Scientist: The target is a DUF1493 domain-containing protein from Rahnella, and the binder is an antibody Fv, numbered sequentially along each chain.

Target sequence: MDVFLMGERDFETEICEYLTKHYGFRKSWRDPEIVPVQKHWGINEGEFNLLPEDAEDMLVDVFTKYSVDYSHFDMLNYYEAERAFWQKKLPQRELKPLTVEMIIEAVKVGRWFYDD

Starting binder: VH: QVQLVQSGAEVKKPGASVKVSCKASGYTSKYLGINWMRQAPGQGLEWMGWIDSEENDITYADKFQGRVTFTLDTSISTAYMELSRLRSDDTAVYYCARHHMYTVRPRLSYWGQGTLVTVSS VL: DVVMTQSPLSLPVTLGQPASISCRSSQSLVDSDGDTWLHWYLQKPGQSPQLLIYLASNRSSGVPDRFSGSGSGTDFTLKISRVEAEDVGVYYCMQLLQMPLTFGQGTKLEIK

Structure prediction before any mutation:
Amino acid sequence: MDVFLMGERDFETEICEYLTKHYGFRKSWRDPEIVPVQKHWGINEGEFNLLPEDAEDMLVDVFTKYSVDYSHFDMLNYYEAERAFWQKKLPQRELKPLTVEMIIEAVKVGRWFYDD
Amino acid sequence: QVQLVQSGAEVKKPGASVKVSCKASGYTSKYLGINWMRQAPGQGLEWMGWIDSEENDITYADKFQGRVTFTLDTSISTAYMELSRLRSDDTAVYYCARHHMYTVRPRLSYWGQGTLVTVSS
Amino acid sequence: DVVMTQSPLSLPVTLGQPASISCRSSQSLVDSDGDTWLHWYLQKPGQSPQLLIYLASNRSSGVPDRFSGSGSGTDFTLKISRVEAEDVGVYYCMQLLQMPLTFGQGTKLEIK
Repeated sequence: MDVFLMGERDFETEICEYLTKHYGFRKSWRDPEIVPVQKHWGINEGEFNLLPEDAEDMLVDVFTKYSVDYSHFDMLNYYEAERAFWQKKLPQRELKPLTVEMIIEAVKVGRWFYDD
Repeated sequence: QVQLVQSGAEVKKPGASVKVSCKASGYTSKYLGINWMRQAPGQGLEWMGWIDSEENDITYADKFQGRVTFTLDTSISTAYMELSRLRSDDTAVYYCARHHMYTVRPRLSYWGQGTLVTVSS
Repeated sequence: DVVMTQSPLSLPVTLGQPASISCRSSQSLVDSDGDTWLHWYLQKPGQSPQLLIYLASNRSSGVPDRFSGSGSGTDFTLKISRVEAEDVGVYYCMQLLQMPLTFGQGTKLEIK
């Protein structure tokens, strides 16, 4: 039984369940049920629409958990630079979509390849 | 960059109403939640309530119940706060702030620049 | 309502020295999952509040590591390891566990 699971890991199910539990949201105040995360969800827009801090925490958590090489990952491709009182001025870029499916594919490959 | 841009300063007489707008540029999430706070001169921050576009759910802090109305126009990503029967102690800077109210990790990072409302007799 | 109490209310500090701000809540801010729903904000003169620390101990993006938050239950601390000129302003703690959302009175940090 366990041999088949090791050889045929369902990363989509694993990652979506992990994201639901640790980074998900409820439909209403005090609802004990967390909305199930799905692979088509947008992270920097759409269903998640996470703040940059939450998105970075989530991505790094998953990359670390699955030993993904994310050395080329660049938050500025997905989020505008914030200009808090302690931050340096950064160039403006046209933003790329960021989705849960991109995380799943990076885990399958073992590397974040969207920013090569 | 993500910004909340509020309408300009207002000067009102006691008994009047004021309507402050808060436009969320570049924001299209179906879970748009807008909080309203105010800060009287030299004083701390006070939460007035919030509105959630997904549920059309509105909560007013008890202090403002019956005098404040929140509305939202999702087609232009703009929230409105209207405060009626103004008194001199309603003089304050009014802030809007965006967050995902129902997330397991809410932050409330994005605040508007503030709108000074002066109520003078 | 959850009452948030800050101390000190006025905090003059010499440049380069540490600073510590206390916040106490009238009720525990820990939820059933163990998360602590306490944020810290800095409001610089003439500006809107900016998030420094979320969920008691996590620095917001771009916040320098000289800022740290700690605490549990009802007692919380914001520390600045070495105060810089740009740290001047009013610091607020805020709880988000229960509505209404409530703030501490604020701590005004000034350079001596």

Which part of the target is involved?

Colleague: Mainly the helix and loop stretches from Thr20 to Arg30 and Glu47 to Asp57, plus a loop from Ala81 to Trp86. None of these antibodies has been made or assayed, so structures and outcomes alike are predictions.

Scientist: Call the best design so far the template. What does heavy-chain Ser29→Leu, in CDR-H1, do?

Colleague: The starting antibody has no reliable placement on the target, so the serine's contacts are unknown. The swap is predicted to impair binding and is dropped. The variant's placement is uncertain too, leaving the cause open.

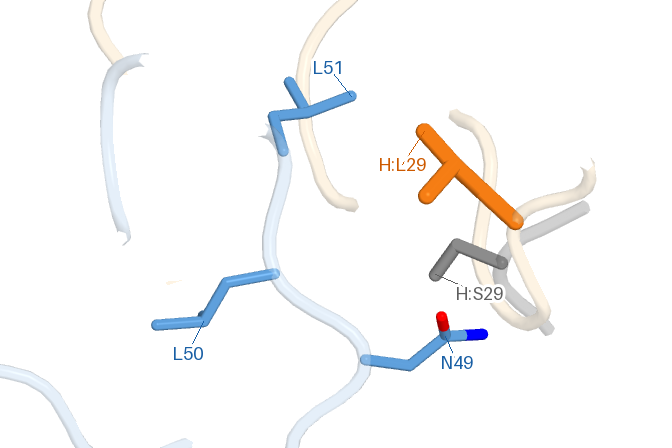
Heavy-chain Ser29→Leu near target Asn49, Leu50 and Leu51, with the old binder overlaid on the new pose, the old side chain gray, the new orange and target residues blue. Only one of the repeated predictions is pictured each time, with dashes for its possible hydrogen bonds; a bond that most other predictions lack is treated as absent in the text.

Scientist: And heavy-chain Tyr102→Gly, in CDR-H3?

Colleague: The tyrosine's partners are also unknown here. Computed binding goes down, so it stays. Glycine removes a ring and loosens the backbone, and either could matter.

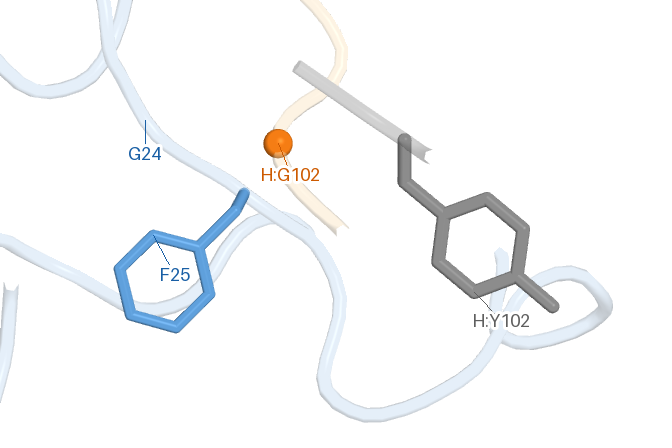
Heavy-chain Tyr102→Gly near target Gly24 and Phe25, with the old binder overlaid on the new pose.

Scientist: What about heavy-chain Thr103→Tyr with Val104→Ile, further along that loop?

Colleague: Neither original residue has dependable contacts to go on. The pair underperforms in silico and is set aside. Both swaps add bulk, but this step cannot separate them.

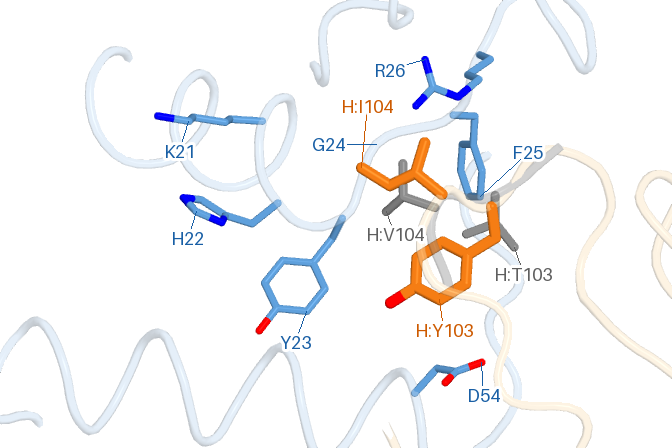
Heavy-chain Thr103→Tyr and Val104→Ile, with target Lys21 through Arg26 and Asp54.

Scientist: Suppose heavy-chain Val104→Asn comes with Arg107→Ser, also in CDR-H3?

Colleague: Again the original contacts are unresolved. This is expected to hurt, so the template stands. A nonpolar side chain and a positive charge go together, with no trustworthy pose to say which matters.

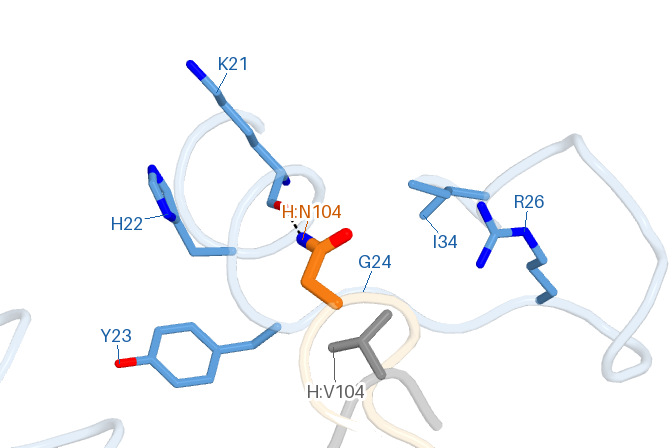
Heavy-chain Val104→Asn, with target His22, Tyr23, Gly24, Arg26 and Ile34.

Scientist: And heavy-chain Val104→Ile alone?

Colleague: Against the same unplaced template, computed binding goes down, and valine stays. One extra carbon may be too much, though no contacts confirm that.

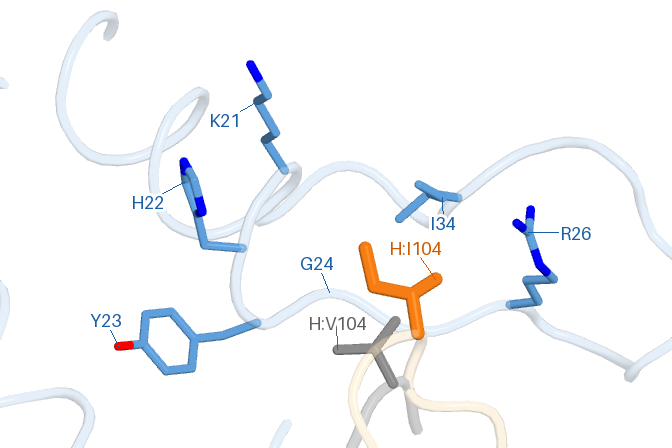
Heavy-chain Val104→Ile, with target His22, Tyr23, Gly24, Arg26 and Ile34.

Scientist: How about heavy-chain Met101→Leu in CDR-H3 with light-chain Trp37→Phe in the framework?

Colleague: The old residues have no assignable partners. The pair is predicted to improve binding and becomes the template. The antibody now takes a credible pose, with heavy-chain Leu101 grazing target Trp29 and light-chain Phe37 just reaching target Arg30. Such light contacts suggest a better overall fit, but neither swap can take the credit alone.

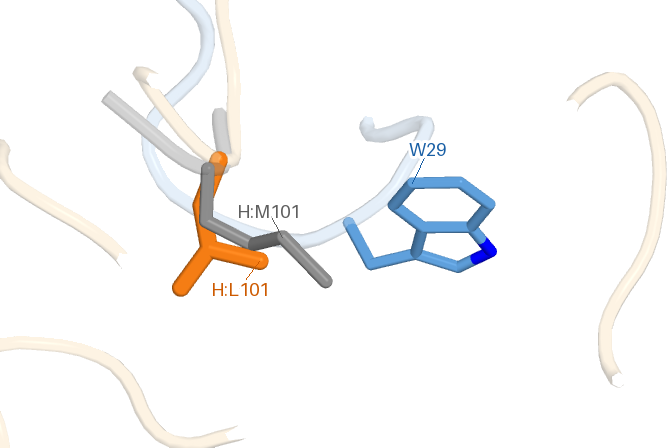
Heavy-chain Met101→Leu beside target Trp29.

Scientist: What does light-chain Leu101→Phe, in CDR-L3, do?

Colleague: That leucine has no consistent contact with the target. Predicted binding is essentially unchanged, so leucine stays. The new ring rests against target Trp29, apparently adding contact without net benefit.

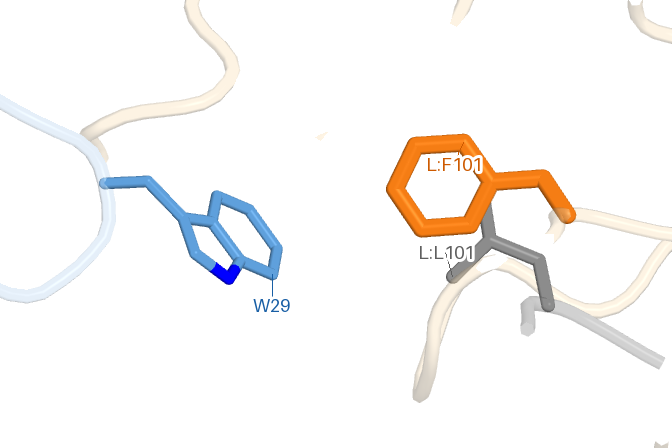
Light-chain Leu101→Phe beside target Trp29.

Scientist: And heavy-chain Ser109→Asp, in CDR-H3?

Colleague: The serine hydrogen-bonds to target Glu53. The swap is expected to hurt badly and is rejected. The pose becomes unreliable, plausibly because a negative charge now faces the glutamate in place of a hydrogen-bond donor.

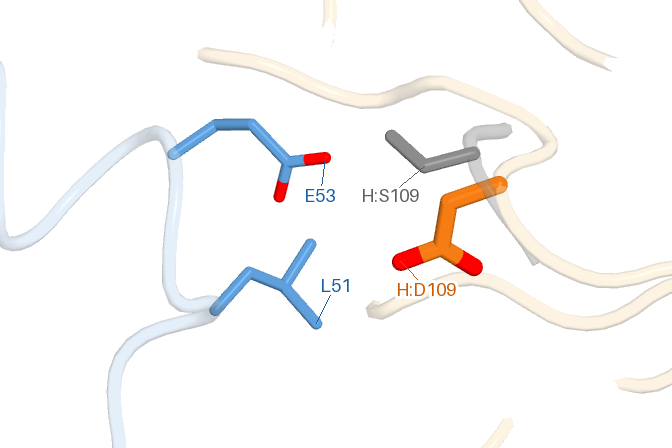
Heavy-chain Ser109→Asp, with target Leu51 and Glu53.

Scientist: What about heavy-chain Thr103→Leu?

Colleague: The threonine lies against target Phe25. Computed binding goes up, and this becomes the template. Leucine meets the same ring, which probably suits its larger nonpolar surface. Heavy-chain Val104 also gains contact with target Arg26, and light-chain Leu101 with target Trp29.

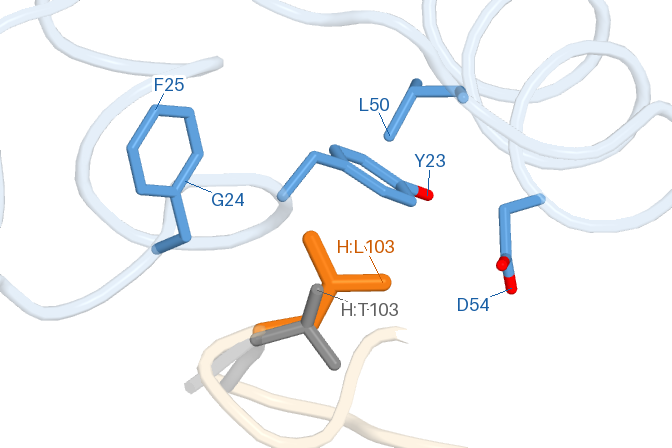
Heavy-chain Thr103→Leu, with target Tyr23, Gly24, Phe25, Leu50 and Asp54.

Scientist: Next door, what does heavy-chain Val104→His do?

Colleague: The valine nestles among target His22, Tyr23, Gly24, Arg26 and Ile34, and its backbone hydrogen-bonds to that of Gly24. The swap is predicted to diminish binding sharply, so valine stays. No dependable pose remains, suggesting that a larger, polar ring fits this niche poorly.

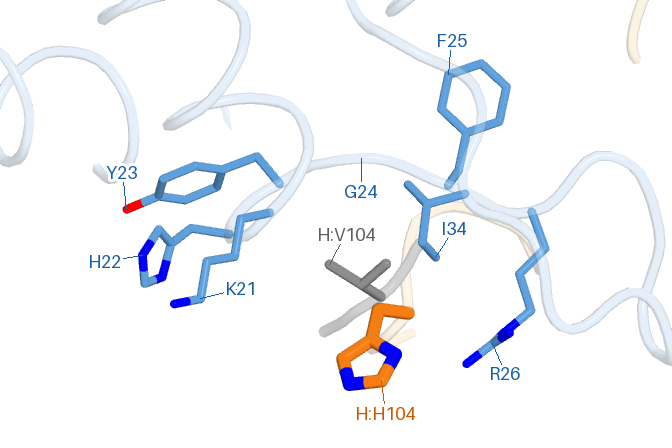
Heavy-chain Val104→His, with target Lys21 through Arg26 and Ile34.

Scientist: And heavy-chain Tyr102→Asp with light-chain Asp31→Glu, in CDR-L1?

Colleague: The tyrosine touches target Ser28 and Trp29 and shares a backbone hydrogen bond with Arg26. The light-chain aspartate forms salt bridges with target Arg26 and Arg30. The pair underperforms severely in silico and is dropped. The antibody loses its clear placement; removing the ring or lengthening the bridging acid could each be responsible.

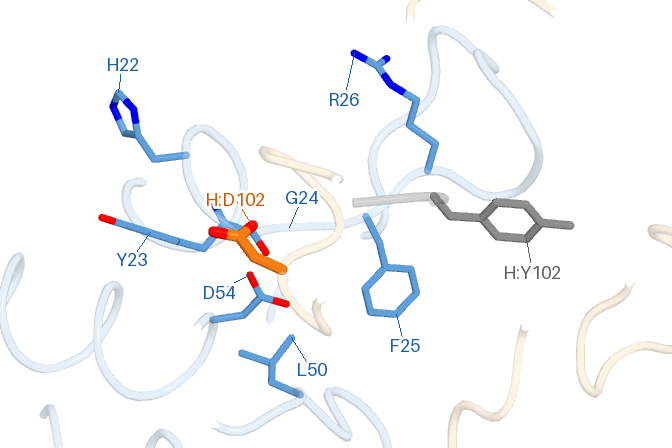
Heavy-chain Tyr102→Asp, with the variant overlaid on the earlier pose, near target His22 through Arg26, Leu50 and Asp54.

Scientist: What happens with heavy-chain His99→Met, in CDR-H3?

Colleague: The histidine makes no lasting target contact. The variant outperforms the template in silico and replaces it. Methionine only brushes target Leu51, so the effect may be indirect. Heavy-chain Thr28 gains a backbone hydrogen bond to target Asn49, while heavy-chain Trp50 and His100 reach target Trp29 and Leu50, respectively. Some contacts go, including the bridge from light-chain Asp31 to target Arg30.

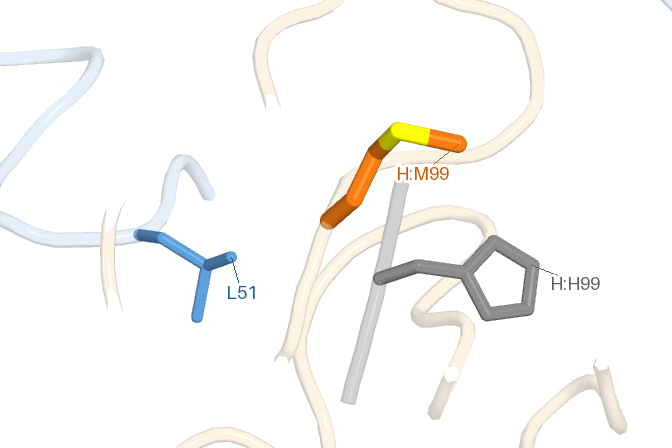
Heavy-chain His99→Met beside target Leu51.

Scientist: How about heavy-chain His100→Tyr with Leu103→Thr?

Colleague: The histidine contacts target Phe25, Leu50, Leu51 and Asp54 and hydrogen-bonds to the Leu51 backbone, while the leucine touches Phe25. This step is predicted to impair binding and is not kept. Tyrosine adds a hydrogen bond to target Asp54, and threonine one to the target Gly24 backbone, but packing against target Asp57 and Phe85 is lost elsewhere. Undoing the earlier leucine swap may contribute, though the tyrosine's share is unknown.

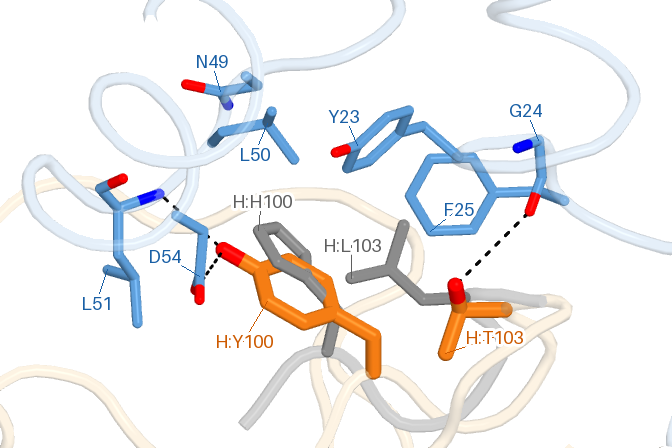
Heavy-chain His100→Tyr and Leu103→Thr, with target Gly24, Phe25, Leu50, Leu51 and Asp54.

Scientist: And heavy-chain Tyr102→Glu?

Colleague: The tyrosine now lies along target Arg26, Lys27, Ser28 and Trp29. Computed binding goes down steeply, so it stays. Glutamate keeps the backbone bond to Arg26 but packs only against Ser28, and the pose shifts, costing contacts with target Asn49 and Leu51. With the glycine result, this suggests that the ring's broad surface matters, even beside positive target residues.

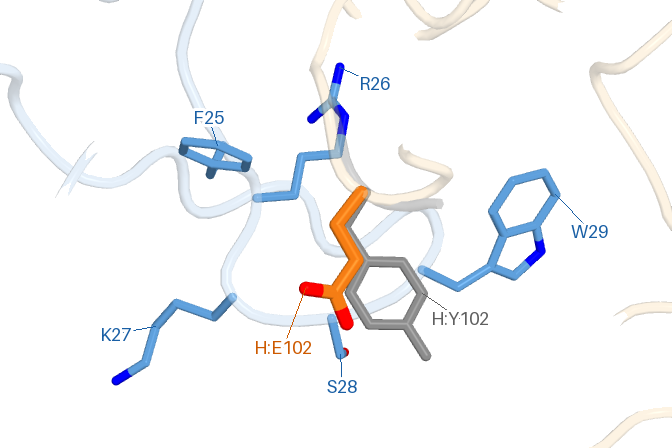
Heavy-chain Tyr102→Glu, with target Phe25 through Trp29.

Scientist: What about heavy-chain Lys30→Arg, in CDR-H1?

Colleague: The lysine touches target Phe25 and Phe48 and hydrogen-bonds to the backbones of Glu47 and Asn49. Predicted binding holds about level, and lysine stays. Arginine loses the Phe48 contact but keeps the others, so it probably does much the same job.

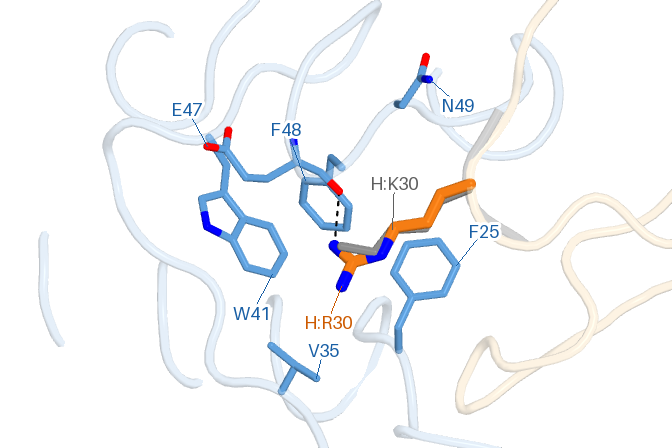
Heavy-chain Lys30→Arg, with target Phe25, Glu47, Phe48 and Asn49.

Scientist: And heavy-chain Val104→Tyr?

Colleague: The valine still occupies its niche by target Tyr23 and Ile34. The swap is expected to hurt greatly and is rejected. No convincing pose survives, most likely because the ring is too large.

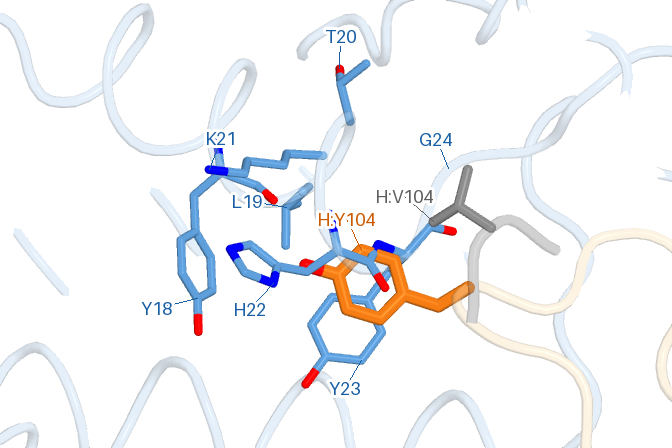
Heavy-chain Val104→Tyr, with the variant overlaid on the earlier pose, near target Tyr18 through Gly24.

Scientist: What does light-chain Phe37→Tyr do?

Colleague: The phenylalanine rests against target Arg30. Computed binding is about the same, so the template stands. Tyrosine keeps that contact and adds a hydrogen bond to Arg30, but heavy-chain Arg105 loses one to target His22, so gains and losses may cancel.

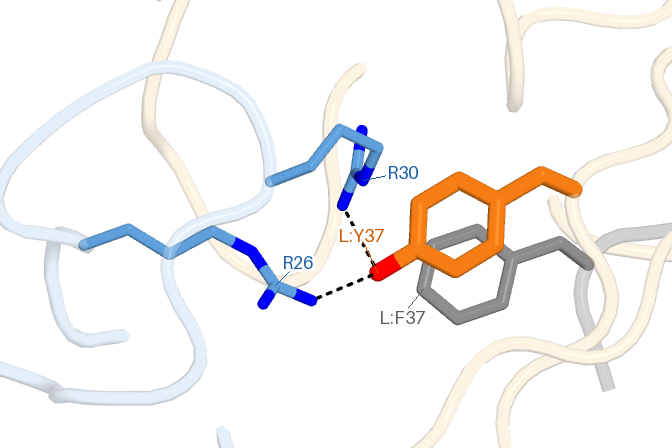
Light-chain Phe37→Tyr, with target Arg26 and Arg30.

Scientist: Which design ranks best overall?

Colleague: The one carrying heavy-chain His99→Met, Met101→Leu and Thr103→Leu with light-chain Trp37→Phe. It far outperforms the start in silico, with moderate confidence in its predicted interface.

Its sequence: VH: QVQLVQSGAEVKKPGASVKVSCKASGYTSKYLGINWMRQAPGQGLEWMGWIDSEENDITYADKFQGRVTFTLDTSISTAYMELSRLRSDDTAVYYCARMHLYLVRPRLSYWGQGTLVTVSS VL: DVVMTQSPLSLPVTLGQPASISCRSSQSLVDSDGDTFLHWYLQKPGQSPQLLIYLASNRSSGVPDRFSGSGSGTDFTLKISRVEAEDVGVYYCMQLLQMPLTFGQGTKLEIK

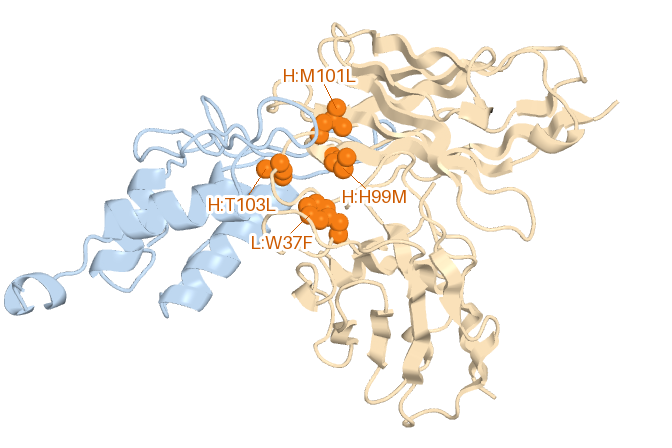
The whole final complex, with the target pale blue, the binder pale orange and side chains that differ from the start as orange spheres.

Scientist: So what does this target want from a binder?

Colleague: The predictions favor an interface led by CDR-H3. On the heavy chain, that means a broad aromatic at 102 along target Arg26 to Trp29, leucine at 103 against target Phe25, and a compact valine at 104, where even isoleucine does worse. Methionine is favored over histidine at 99.

Facing the target's acidic Glu53, Asp54 and Asp57, the model places heavy-chain Arg98, His100, Arg107 and a small, neutral Ser109, though only the serine is swapped alone. Heavy-chain position 30 accepts lysine or arginine, and light-chain position 37 accepts phenylalanine or tyrosine beside target Arg30.

The predictions disfavor acids at heavy-chain 102 and 109 and extra bulk at 104. An added contact or hydrogen bond is not enough reason to keep a swap, since several come with no rise in computed binding.